# Sequence variants of a minibinder against an HxlR family regulator

The target is a bacterial transcriptional regulator of the HxlR family. The site is a largely helical surface with an adjoining loop, combining nonpolar side chains with acidic and polar ones.

Target sequence: MRPKRLDSKSGCAVEVTLSVIGGLWKPVILFHLLHEKKRFMELTRLMPNTTQRMLTLQLRELEADGIVMRHVYPQVPPKVEYELTPFGETLAPVLISLREWGESYRMRREKGVGEEKKKAEPKTVRKRRRRTDAAEQAV

Starting minibinder, 65 residues: SEFEGIENFSLSQLIIYLKWAREKLARYRRAGRVDESAKRIERLVKYLVKRTKIKEKEDAAEAAQ

This is the structural model for those sequences.
């Protein structure tokens, strides 16, 4: 459950944005809907790290906030599709920028981990192996 | 208005949104869609092209001050 802002006077506009699209799942759902509507089961396959119950809850909240619309087609079993509303589409720059920042952050961390591994592994591993080899004296 | 809320986007936001809108329009055209959703995206692209050019000029004028 996420807190709902009562009005914008209580915080900055970033807080308002997070009250609508904040959390682990909502921005990812919205990103997958940016270019085309998707069936519920398509979203479950694109997001294997969440449950169908959680996905349903997130989509229901986004629908209530006017960001996505849900289409139910009367057939057996019922076909359910989701897409961004025209208003929801105005989030596209935000969602794309979030992804780009995340990619940059991931690349920065991978590079930093590789650089630390390289420095520590050649010198730290050698020093520890030599200290371990010196401890062979105790054997 | 149909595009209320995005008229005050920054230049960077407009550029990103225009790129997205063009990609969506291209998908609709490849799918052969000519419905209201496709027509709306066409109007959005036209609006964003004009708005982005205006914003570029506004920003350039501000930087020259």

Initially, binder helix 1 lies across target L34, H35, E89, A92, P93 and I96. The preceding loop meets target T90 and P93, and helix 2 reaches target P86 and E89. All structures and the effect of every edit are inferred from computational predictions, not measured. Edits are always in the binder, and each variant is compared with its parent, the best design up to that point.

## I to H at position 6, K to L at position 24

The predicted effect of this pair is strongly negative. In the parent, loop residue I6 rests on target T90, while binder K24 touches target H35 and forms a salt bridge with target E89. Leucine cannot keep that charge pair, but the variant has no reliable pose, and the two edits cannot be separated.

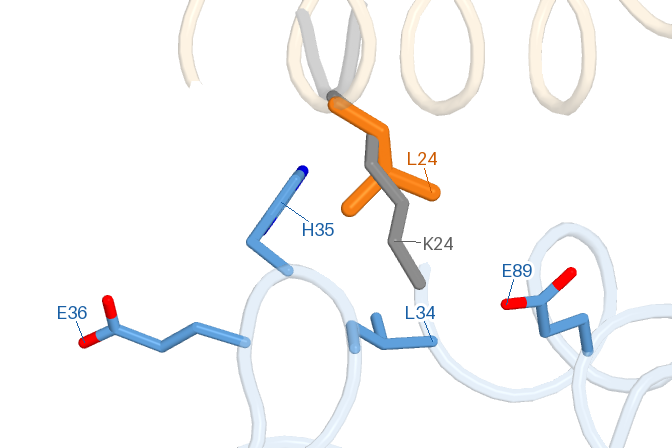
K (gray) to L (orange) at position 24, overlaid on the parent pose, with target L34, H35, E36 and E89 in blue. In every panel, a dashed line is a polar contact in that particular model; a bond that most other predictions lack is treated as absent in the text.

## I to N at position 16, R to E at position 40

These edits are predicted to weaken binding greatly. Binder I16 covers target P93 and I96, and binder R40 contacts target P86 and pairs with target E89. The variant's placement is uncertain; either a polar amide on a nonpolar patch or an acid facing an acid could be responsible.

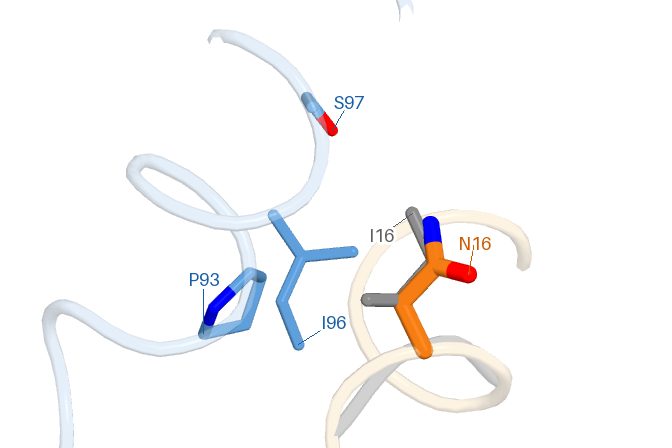
I to N at position 16, overlaid on the parent pose, with target P93, I96 and S97.

## Q to A at position 13, I to A at position 16

The two alanines have a negative predicted effect. Both original side chains extend from helix 1 onto target P93. Shortening them probably leaves the proline less covered, although no dependable pose confirms this.

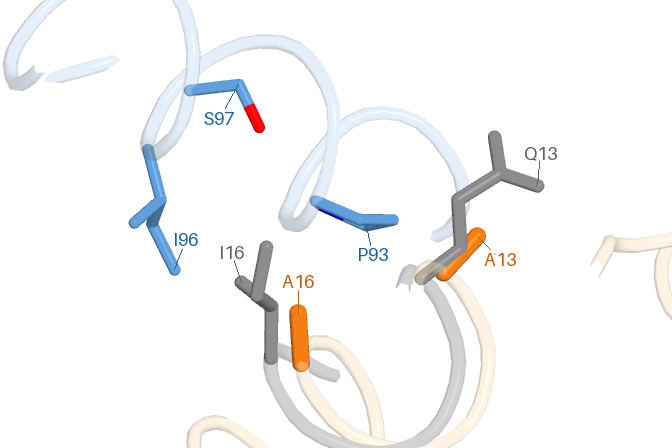
Q to A at position 13 and I to A at position 16, with target P93, I96 and S97.

## F to Y at position 9, Y to R at position 17

Predicted binding is much weaker with these edits. The parent's F9 touches target P93, and its Y17 lies over target E89, A92 and P93. The variant cannot be placed confidently. Losing the flat ring at position 17 may be costly, as may the added hydroxyl at position 9.

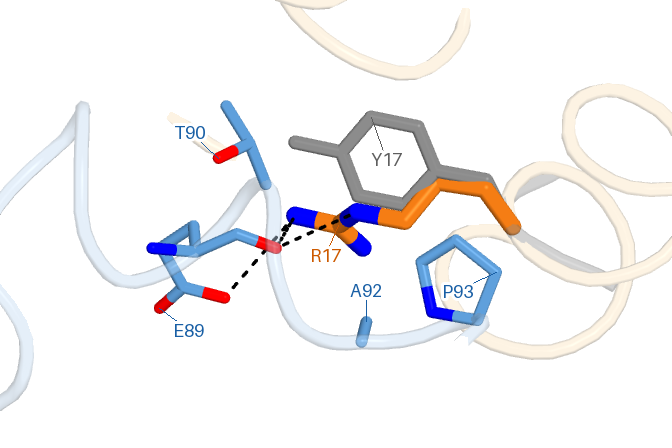
Y to R at position 17, with target E89, T90, A92 and P93.

## G to D at position 5

This edit is predicted to strengthen binding and is carried forward. The glycine in the binder's loop makes no lasting target contact, whereas aspartate rests against target F87. The gain may come from that added contact or from a less flexible loop.

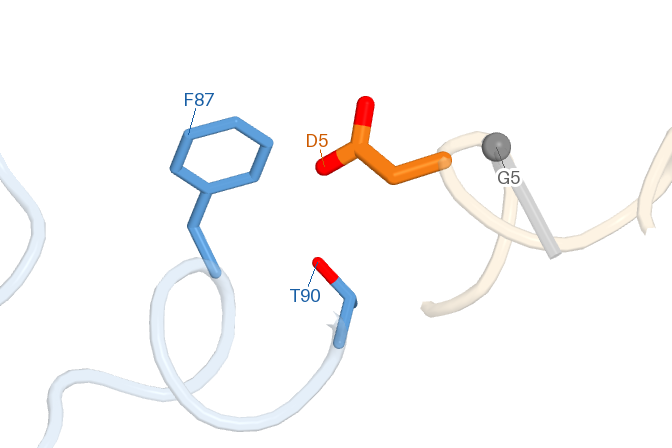
G to D at position 5, with target F87 and T90.

## K to R at position 24, R to V at position 40

Together these have a large negative predicted effect. Both parent residues form salt bridges with target E89. Arginine keeps the charge at position 24 in a different shape, while valine removes it at position 40. Without a trustworthy pose, the cause remains open.

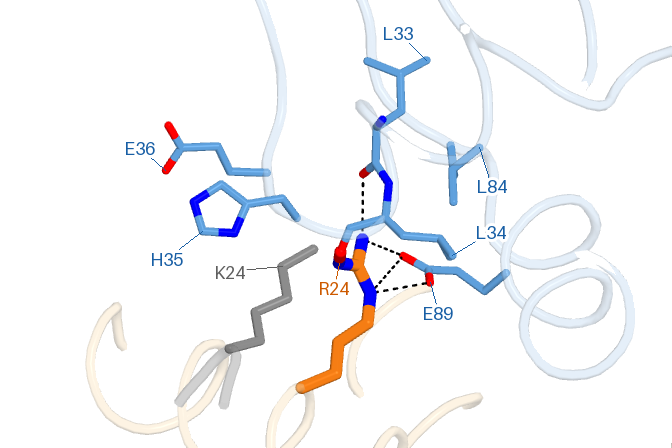
K to R at position 24, with target residues including L34, H35 and E89.

## W to K at position 20, K to N at position 24

Binding is predicted to weaken sharply. Binder W20 hydrogen-bonds to the backbone of target L34 and spreads over target L34, H35, E89, A92 and I96. Lysine lacks that broad ring, and asparagine cannot retain the salt bridge at position 24. Either loss could explain why no clear pose emerges.

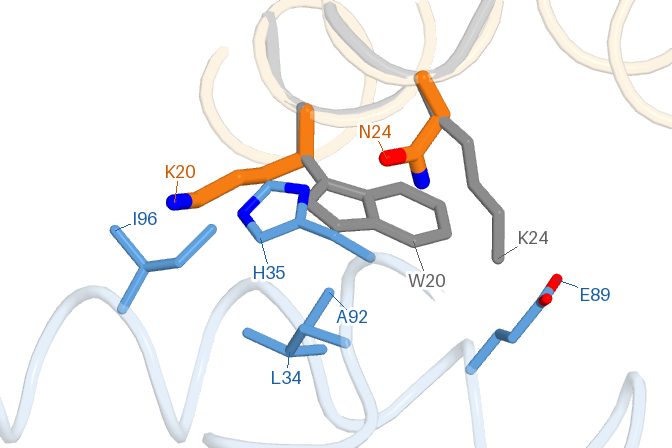
W to K at position 20 and K to N at position 24, overlaid on the parent pose, with target L34, H35, E89, A92 and I96.

## Y to K at position 17

The predicted effect of this single edit is strongly negative. The parent's tyrosine covers target E89, A92 and P93 and hydrogen-bonds to the backbone of that glutamate. Lysine yields no reliable pose, suggesting that a ring suits this surface better than a flexible cation, despite the nearby acid.

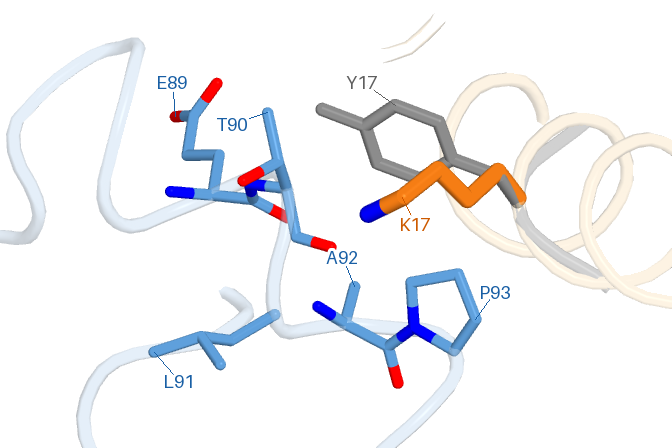
Y to K at position 17, overlaid on the parent pose, with target E89 through P93.

## Y to H at position 17, Y to M at position 28

The predicted effect is positive, and both edits enter the parent. Of the tyrosine's contacts, binder H17 keeps only target P93. Binder Y28 grazes target H35, whereas M28 has no persistent partner. These diminished contacts do not explain the gain, and this comparison credits neither edit alone.

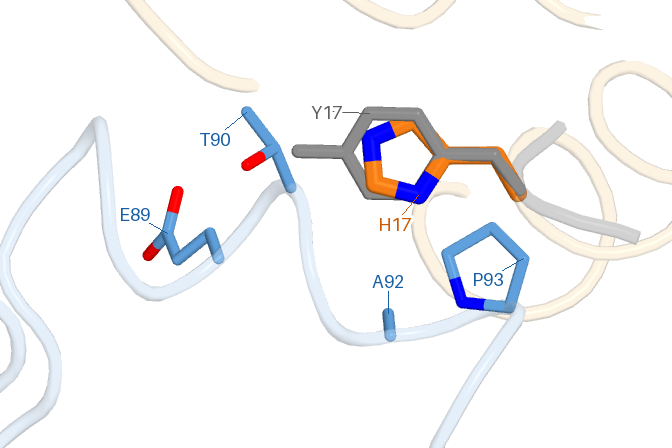
Y to H at position 17, with target E89, T90, A92 and P93.

## I to V at position 16, R to Y at position 40

This pair is predicted to weaken binding substantially. Valine offers target P93 and I96 one less carbon, and tyrosine cannot replace the arginine's salt bridge to target E89. The pose is unresolved, and either change may contribute.

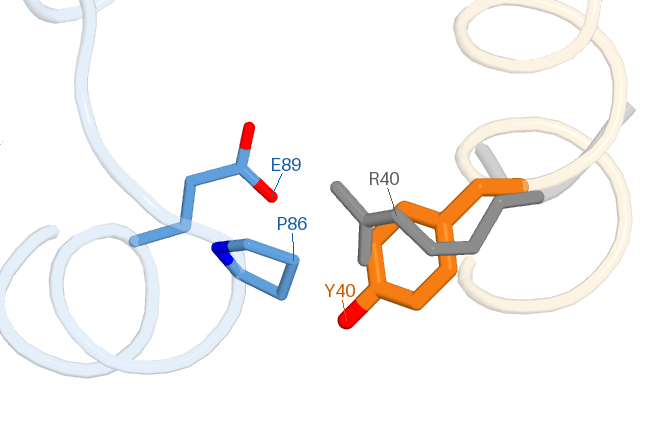
R to Y at position 40, overlaid on the parent pose, with target P86 and E89.

## F to R at position 9

Arginine here has a negative predicted effect. The phenylalanine's packing against target T90 and P93 gives way to a hydrogen bond with the backbone of target T90, and binder Q13 gains one to target S97. The new polar contacts apparently do not repay the lost aromatic packing.

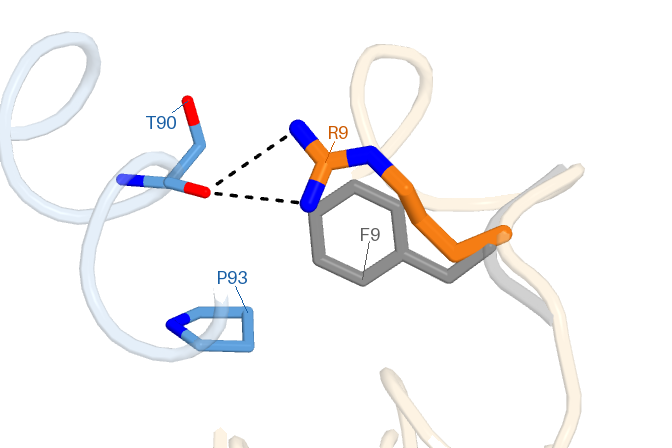
F to R at position 9, with the parent overlaid on the variant pose beside target T90 and P93.

## Q to A at position 13, H to F at position 17

A large negative effect is predicted for this combination. Binder A13 still touches target P93, and the phenylalanine adds target T90 and A92 to the histidine's contact with that proline. However, binder W20 loses target H35. That loss may matter, but cannot be assigned to either edit.

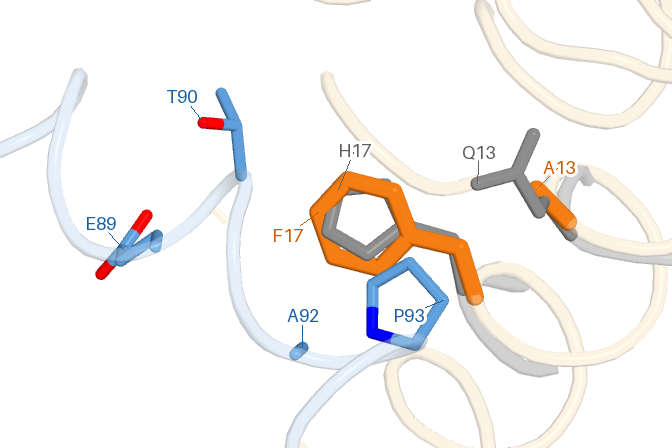
Q to A at position 13 and H to F at position 17, with target E89, T90, A92 and P93.

## E to Y at position 23, R to Y at position 27

The two tyrosines are predicted to weaken binding greatly. Binder E23 and R27 both lean on H35 in the target's loop. Bulky rings may fit there less well than flexible, charged chains, though the variant's placement is too uncertain to tell.

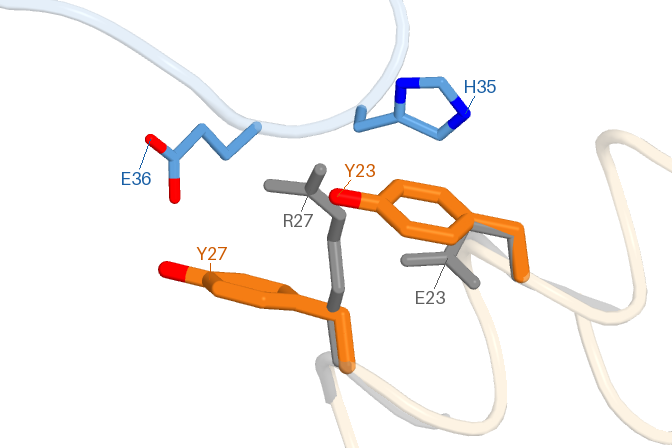
E to Y at position 23 and R to Y at position 27, overlaid on the parent pose, with target H35 and E36.

## H to Y at position 17

Restoring tyrosine has a negative predicted effect, so the parent keeps histidine. The larger ring reaches target E89, T90 and A92 as well as P93. The contacts do not explain why histidine, touching only the proline, is preferred in this background.

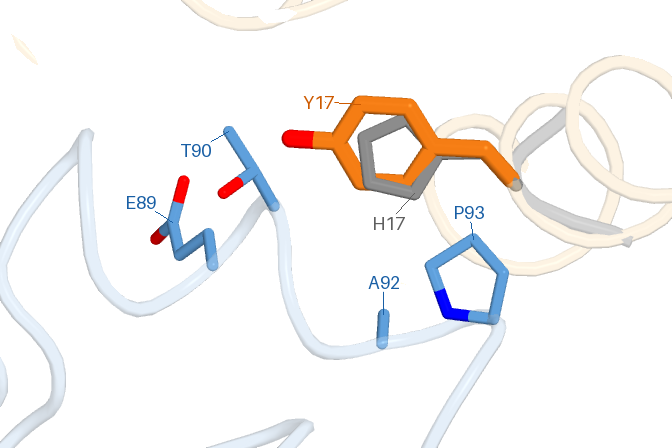
H to Y at position 17, with target E89, T90, A92 and P93.

## H to Y at position 17, S to E at position 37

Together these edits are predicted to strengthen binding, and both are kept. The tyrosine makes the same contacts as in the preceding variant, so the difference points to binder E37, at least alongside Y17. The serine on helix 2 has no stable target contact, whereas glutamate sits near the like charges of target E83 and E89. Binder F9 also loses target P93. Neither change accounts for the gain.

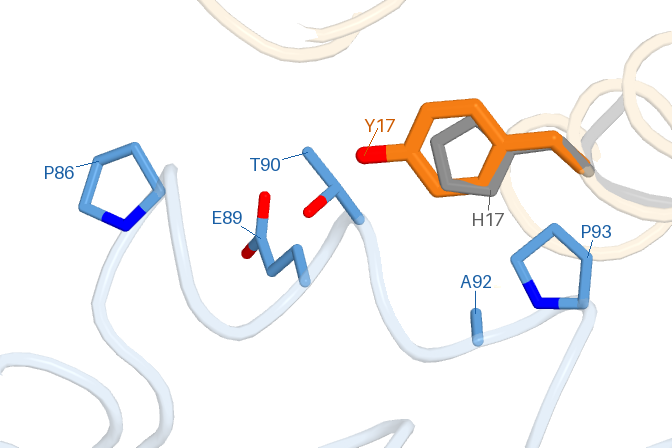
H to Y at position 17, with target P86, E89, T90, A92 and P93.

## K to S at position 24

For serine, the predicted effect is strongly negative. The lysine's salt bridge to target E89 disappears, and the short serine finds no regular partner. The binder shifts, with its D5 leaving target F87 and its Y17 leaving target E89 and T90. This suggests that the lysine helps position the wider interface.

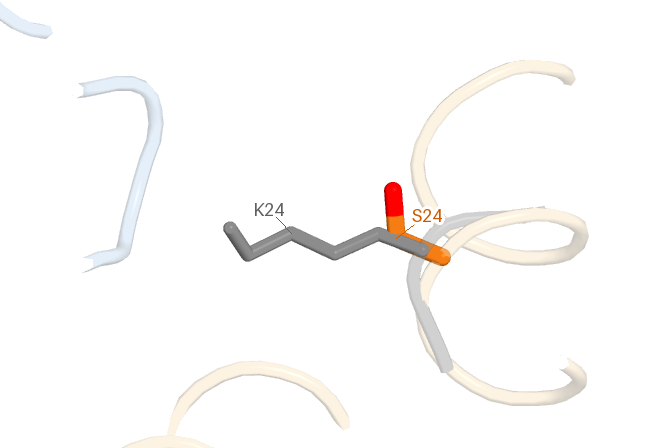
K to S at position 24, with the parent overlaid on the variant pose and no target residues drawn.

## The resulting design and the target's preferences

The best design is the variant with H to Y at position 17 and S to E at position 37. Its net edits from the start are G to D at position 5, Y to M at position 28 and S to E at position 37. Its interface is confidently modelled, and its predicted binding is much stronger than the starting design's.

Final sequence: SEFEDIENFSLSQLIIYLKWAREKLARMRRAGRVDEEAKRIERLVKYLVKRTKIKEKEDAAEAAQ

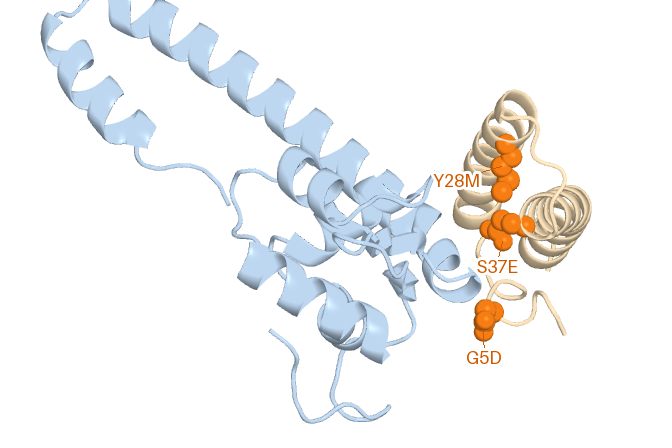
The final complex, with the target pale blue, the binder pale orange and side chains that differ from the start as orange spheres.

The predictions favor rings and nonpolar side chains over target T90, A92, P93 and I96, supplied by binder I6, F9, I16, W20 and tyrosine or histidine at position 17, depending on the background. They also favor binder K24 and R40 paired with target E89, and binder E23 and R27 beside target H35. Among these positions, only 9, 17 and 24 are tested singly; support for the others comes from paired edits.

At the margins, the predictions favor binder D5 against target F87 and, for unclear reasons, binder E37 together with Y17. They disfavor long cations in place of the rings at positions 9 and 17, and variants that give up either salt bridge to target E89. Extra contacts or hydrogen bonds alone do not ensure stronger predicted binding.